# Designing a minibinder against CoaBC

This site on CoaBC, the bifunctional coenzyme A biosynthesis protein from Actinomycetes, poses a problem of mixed chemistry. Aromatic and small nonpolar side chains lie beside amides, a histidine and a glutamate, so a binder must cover greasy surface while leaving polar groups with partners or water.

Target sequence: MSYDYILHVSDVARWPAALSNLGNLTQLGLAHGIVVIVNGTGVYALQGANDWTAQMEAAARAGVDFFACARSLANHEFVDGTLPEWLGQVPAAIPAIREWTKDGATYIKP

Starting binder, 68 residues: NNFIYDANDPESVRRMKAVMRKIYEENGGVDPKFHVRVFKYFRARGASIPTIAAVLDQYLKELEPELQ

A model of the two together, with the target as the first chain:
Amino acid sequence: MSYDYILHVSDVARWPAALSNLGNLTQLGLAHGIVVIVNGTGVYALQGANDWTAQMEAAARAGVDFFACARSLANHEFVDGTLPEWLGQVPAAIPAIREWTKDGATYIKP
Amino acid sequence: NNFIYDANDPESVRRMKAVMRKIYEENGGVDPKFHVRVFKYFRARGASIPTIAAVLDQYLKELEPELQ
């Protein structure tokens, strides 16, 4: 399980930049090598259906993997039934990022 | 109610920031639950996530000098 790019979104305000990056990378045919990891206030974008989750879903359909930090979801009072079906979870974002970078992924914080 | 939140409408933005200021004052500042309270308040009233995020980002940047 090897990624080329890690896009780390930890601040909800950075989603427009992150989504622009995802759009460009998927247009270049690179979707299958991308993981998006979300923690901190970044998880607020994942609530229900909205313009941002529609763009994330399009990226996921193109092959981008999405994970949220389970601890951040709990800290921000998310209910499991409101999360997108394409969203995976990791116990904590930072250890997951470390493992991915050990496998060669480039870390990008948009 | 029929109030529509729009990050491109200055009147909407001013009203949203006033609520954010009230939440700030009622809870003694930006505590660990500040974002939770802001998002819960506006989501319950029909504001979109992108709208809340944009206005909150503006508010926090304007608030920064006061936190010195």
């Amino acid at each position: 399980m090897s990624y080329d790019y890690i896009l780390h979104v930890s601040d909800v305000a950075r989603w427009p930049a992150a989504l622009s990056n995802l759009g460009n990378l998927t247009q270049l045919g690179l979707a299958h090598g991308i993981v998006v990891i979300v923690n901190g206030t970044g998880v607020y974008a994942l609530q229900g259906a909205n313009d941002w989750t529609a763009q994330m879903e399009a990226a996921a359909r193109a092959g981008v993997d999405f994970f949220a930090c389970a601890r951040s979801l709990a800290n921000h009072e998310f209910v499991d039934g409101t999360l997108p079906e394409w969203l995976g979870q990791v116990p904590a974002a930072i250890p997951a990022i470390r493992e991915w970078t050990k496998d060669g992924a480039t870390y990008i914080k948009p | 109610n029929n109030f529509i939140y729009d990050a491109n409408d200055p009147e909407s933005v001013r009203r949203m920031k006033a609520v954010m200021r009230k939440i700030y004052e009622e809870n003694g500042g930006v505590d660990p639950k500040f974002h939770v309270r802001v998002f819960k308040y506006f989501r319950a009233r029909g504001a979109s996530i992108p709208t809340i995020a944009a206005v909150l980002d503006q508010y926090l940047k304007e608030l920064e000098p006061e936190l010195q």

From the binder's second helix, H35 rests on target T41, V36 makes a backbone hydrogen bond to target Y44, F39 lies against target V12 and Y44, and K40 forms a salt bridge with target E77. From its third helix, I49, P50 and A53 gather around target W52, while D57 meets target A13.

All structures and shifts in binding described here come from computation, not measurement. Each change is made to the working design, the best binder so far.

## V to M at position 36, F to L at position 39

This design's predicted verdict is strongly destabilizing for binding. Binder V36 and F39 both engage target Y44 beforehand, but the variant cannot be placed reliably. The longer methionine may crowd the site, or leucine may cover less than the ring it replaces.

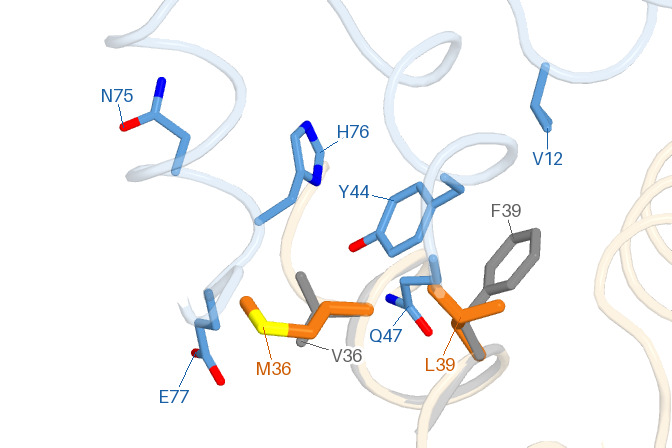
V to M at position 36 and F to L at position 39, overlaid on the earlier pose near target V12 and Y44, with old side chains gray, new ones orange and target residues blue. Each close-up shows one of several predicted models, with close polar atoms joined by dashes; the text follows the consensus of the predictions, so the two can differ.

## K to E at position 33, K to R at position 40, D to G at position 57

Owing to these changes, the modelled complex weakens greatly. Binder K33 originally grazes target N75 and E77, K40 pairs with that glutamate, and D57 touches target A13. No dependable arrangement emerges afterward, and this design alone cannot separate the causes.

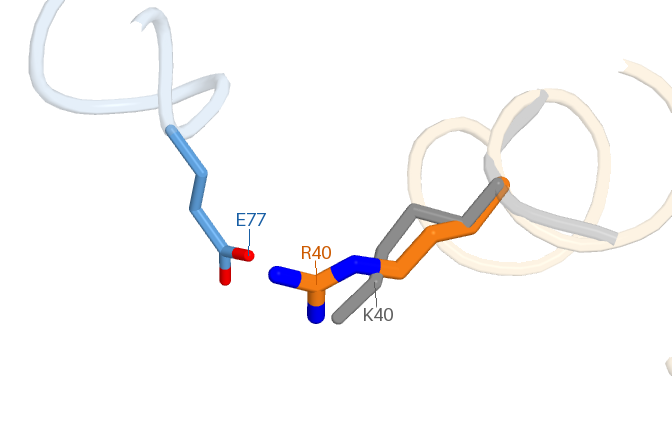
K to R at position 40, overlaid on the earlier pose beside target E77.

## D to G at position 57

If this glycine is introduced alone, the predicted verdict is severe impairment. It removes the side chain resting on target A13 and leaves the binder's placement uncertain. Glycine also favors helices poorly, so it may loosen the third helix.

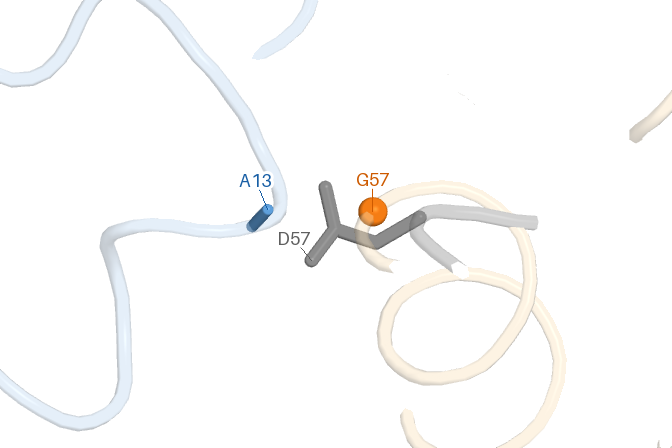
D to G at position 57, beside target A13.

## V to Y at position 36, F to W at position 39, P to I at position 50

For these changes, the model expects binding to fall sharply. The original residues meet target V12, Y44, N50 and W52, whereas their replacements find no convincing fit. All are larger, which suggests crowding.

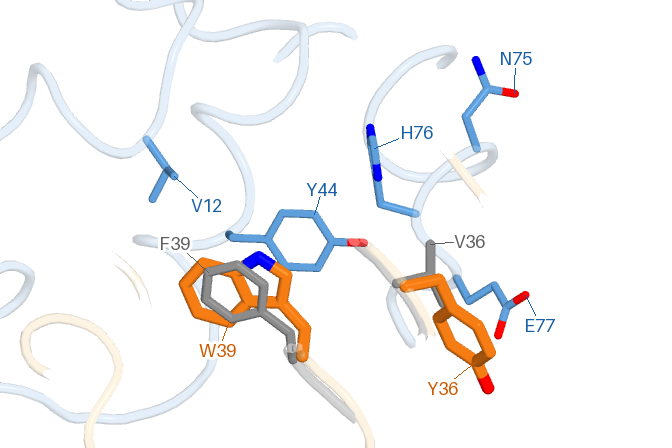
V to Y at position 36 and F to W at position 39, overlaid on the earlier pose near target V12, Y44 and H76.

## H to E at position 35, R to L at position 43

The computed verdict on this pair is destabilizing for binding. Binder H35 lies on target T41 and R43 skims target Q47, but the new contacts cannot be assigned. Trading the ring for a carboxylate may cost packing, though the leucine could also contribute.

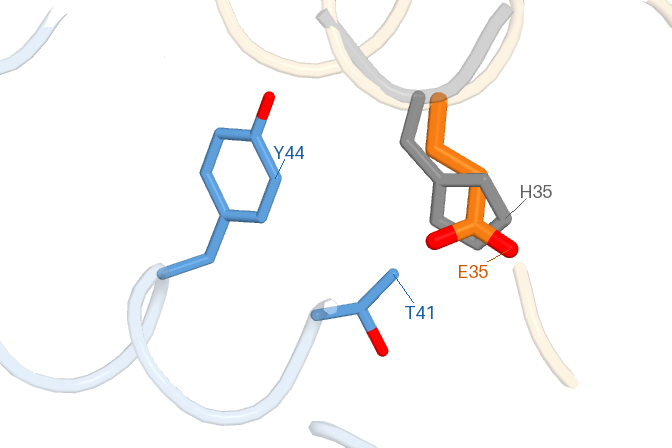
H to E at position 35, overlaid on the earlier pose near target T41 and Y44.

## V to M at position 36, I to V at position 49, P to G at position 50

Owing to this combination, the complex is predicted to weaken greatly, and its geometry becomes uncertain. Binder I49 and P50 both cover target W52, so shrinking them plausibly exposes its ring. Methionine may separately disturb the backbone hydrogen bond to target Y44.

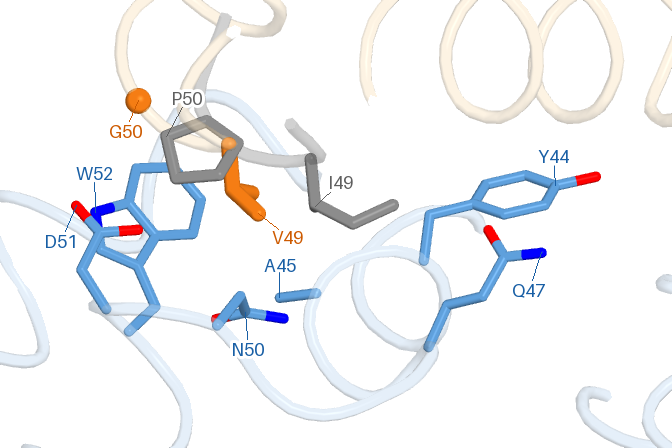
I to V at position 49 and P to G at position 50, near target N50 and W52.

## I to T at position 49, P to V at position 50

If these changes are introduced, the expected result is severely impaired binding. Packing around target N50 and W52 gives way to an unresolved interface. Threonine brings a hydroxyl to a nonpolar contact and valine lacks proline's backbone constraint, either of which could matter.

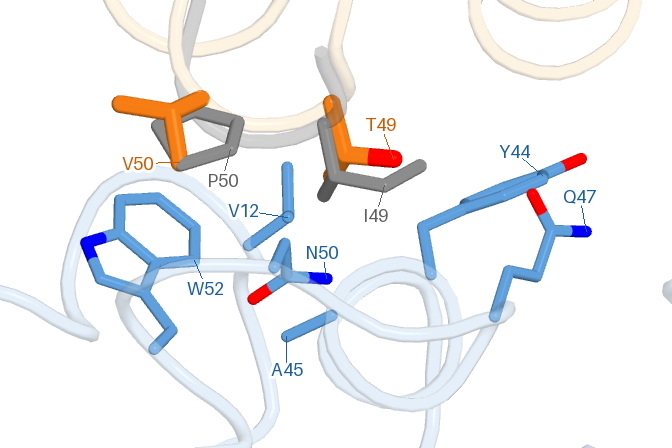
I to T at position 49 and P to V at position 50, near target A45, N50 and W52.

## R to V at position 43, A to K at position 53

For this pair, the model expects a steep drop in binding, with no clear bound position. Binder R43 only brushes target Q47, while A53 nestles against target V12 and W52. A long, charged lysine in that small nonpolar space is the likelier cause.

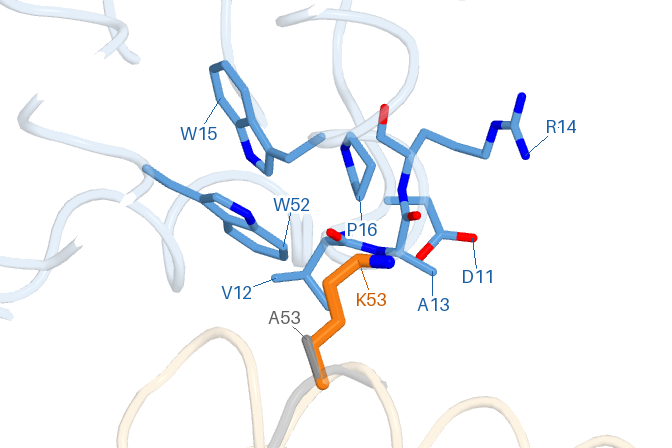
A to K at position 53, overlaid on the earlier pose near target V12, A13 and W52.

## K to L at position 33, V to I at position 36, K to H at position 40

This design is computed to be strongly destabilizing for binding. The original residues contact target Y44, N75 and E77; the new ones cannot be located with confidence. Histidine, shorter than lysine and mostly neutral, probably forfeits the salt bridge from position 40, though its effect is not isolated.

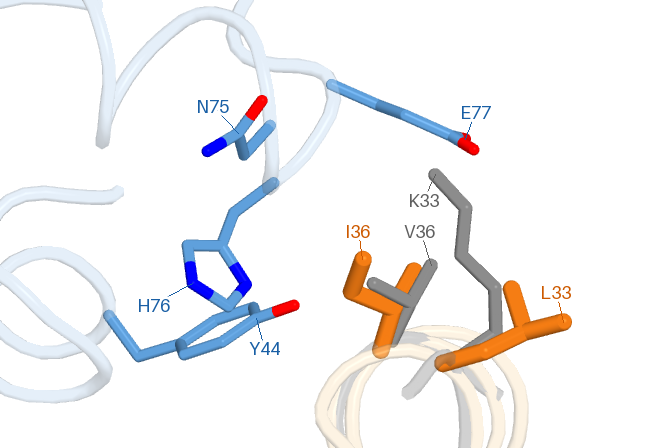
K to L at position 33 and V to I at position 36, overlaid on the earlier pose near target Y44, N75 and E77.

## K to H at position 33, H to L at position 35

With these changes, the modelled complex becomes far weaker and lacks a settled orientation. Binder K33 has only glancing contact with target N75 and E77, so losing the H35 ring from target T41 may be the greater cost.

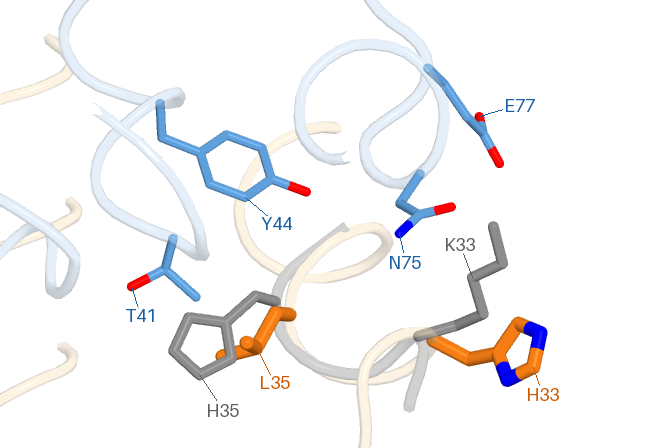
K to H at position 33 and H to L at position 35, overlaid on the earlier pose near target T41 and E77.

## V to W at position 36, F to V at position 39, P to F at position 50

If this set is introduced, the prediction is a major impairment of binding. The earlier contacts with target V12, Y44, N50 and W52 can no longer be traced. The replacements are all hydrophobic but differ in bulk from the originals, suggesting that shape matters as well as greasiness.

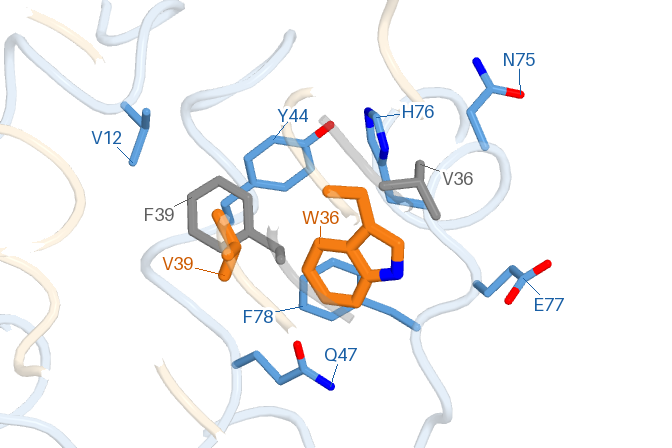
V to W at position 36 and F to V at position 39, near target V12, Y44 and H76.

## K to R at position 40, P to A at position 50

For these changes, binding is expected to fall steeply, and no trustworthy arrangement emerges. Arginine keeps the charge that pairs with target E77 but alters its geometry, while alanine offers target N50 and W52 less surface than proline. Either could account for the loss.

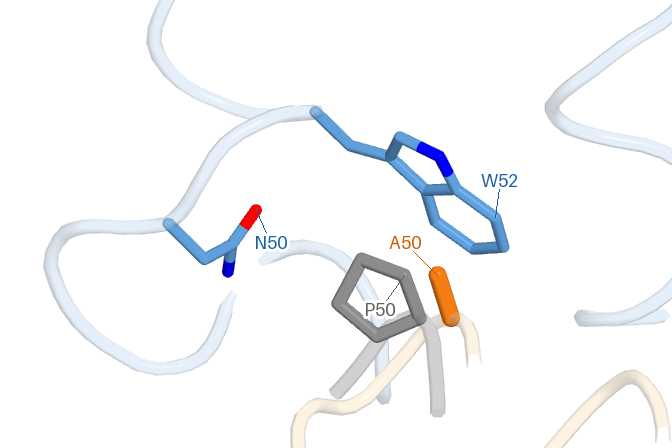
P to A at position 50, beside target N50 and W52.

## E to D at position 25, P to D at position 32, R to T at position 43

The predicted verdict is stabilizing for binding, and this becomes the working design. Positions 25, in the first helix, and 32, in the second, make no lasting target contact before or after. T43 gives up arginine's light touch on target Q47.

Elsewhere, binder V36 gains packing against target H76, and K33 now forms a salt bridge with target E77. The second helix may have settled differently, but no single change can be credited.

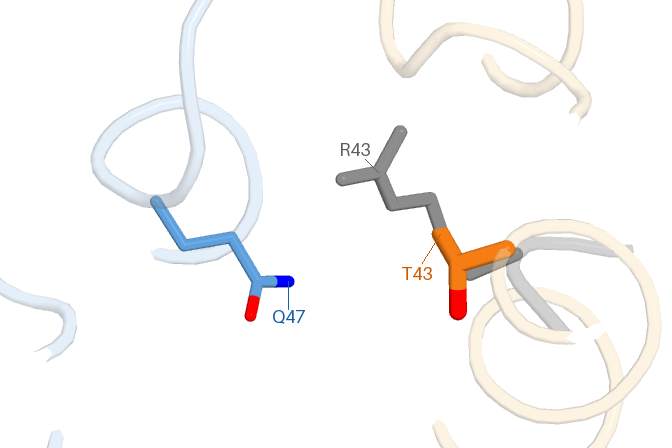
R to T at position 43, near target Q47.

## K to H at position 33, F to V at position 39, A to E at position 53

Owing to these changes, the computed complex is far weaker than that of the new working design, with no reliable placement. Histidine likely loses the salt bridge to target E77, and valine removes the ring covering target V12 and Y44. Glutamate may also force a charge against target V12 and W52.

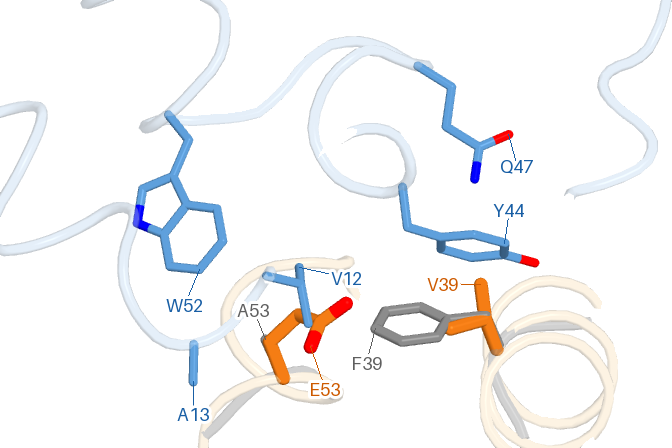
F to V at position 39 and A to E at position 53, overlaid on the earlier pose near target V12, Y44 and W52.

## K to E at position 33

If this glutamate is introduced alone, the predicted verdict is a large improvement in binding, and the change joins the working design. The salt bridge to target E77 gives way to neighboring negative charges, which does not explain the gain. Binder D32, however, now lies against target H76, so a better fit nearby may outweigh the repulsion.

The same change appears earlier in a design that fares far worse. That design lacks D32 and includes G57, which is damaging by itself.

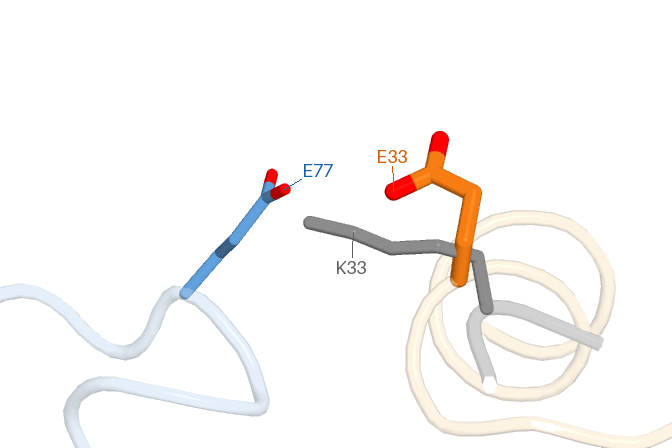
K to E at position 33, beside target E77.

## G to T at position 29, P to A at position 65

For this pair, the model expects binding to rise, and both changes are kept. Neither position has a persistent target contact before or after, so contacts offer no explanation. Threonine may restrain the loop at position 29, and alanine may regularize the third helix.

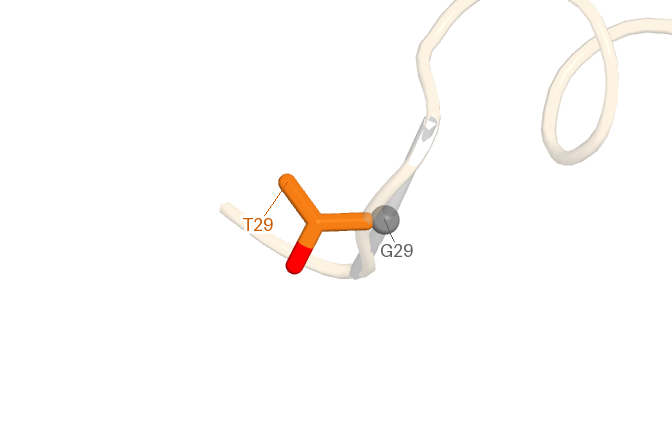
G to T at position 29, with no target residue close enough to draw.

## What the target wants from a binder

The last working design is the best overall, with far better predicted binding than the start and a confidently modelled interface. It carries D25, T29, D32, E33, T43 and A65.

Final sequence: NNFIYDANDPESVRRMKAVMRKIYDENGTVDDEFHVRVFKYFTARGASIPTIAAVLDQYLKELEAELQ

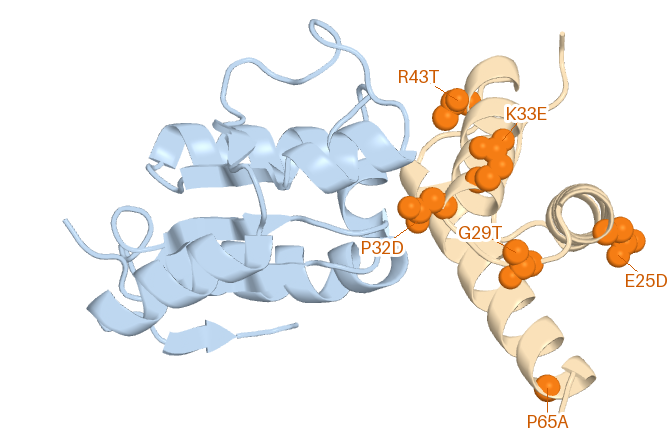
The final complex, with the target pale blue, the binder pale orange and side chains that differ from the start as orange spheres.

The predictions favor keeping a closely fitted core. On the binder's second helix, that means a histidine ring at 35 against target T41 and Y44, and a phenyl ring at 39 over target V12 and Y44. A compact valine at 36 holds the backbone hydrogen bond to target Y44 while touching target H76 and E77, and lysine at 40 supplies the salt bridge.

On the third helix, they favor isoleucine at 49, proline at 50 and a small alanine at 53 around target W52, with aspartate at 57 against target A13. Among these core positions, only 57 is changed alone, so the other preferences are inferred from combinations.

The predicted gains come from the rim and beyond, including acidic residues at 32 and 33 beside target H76 and E77, a pairing that charge alone would not suggest. The predictions disfavor designs with glycine at 57, extra bulk at 36, charge at 53, or replacements for the side chains that cover target Y44 and W52.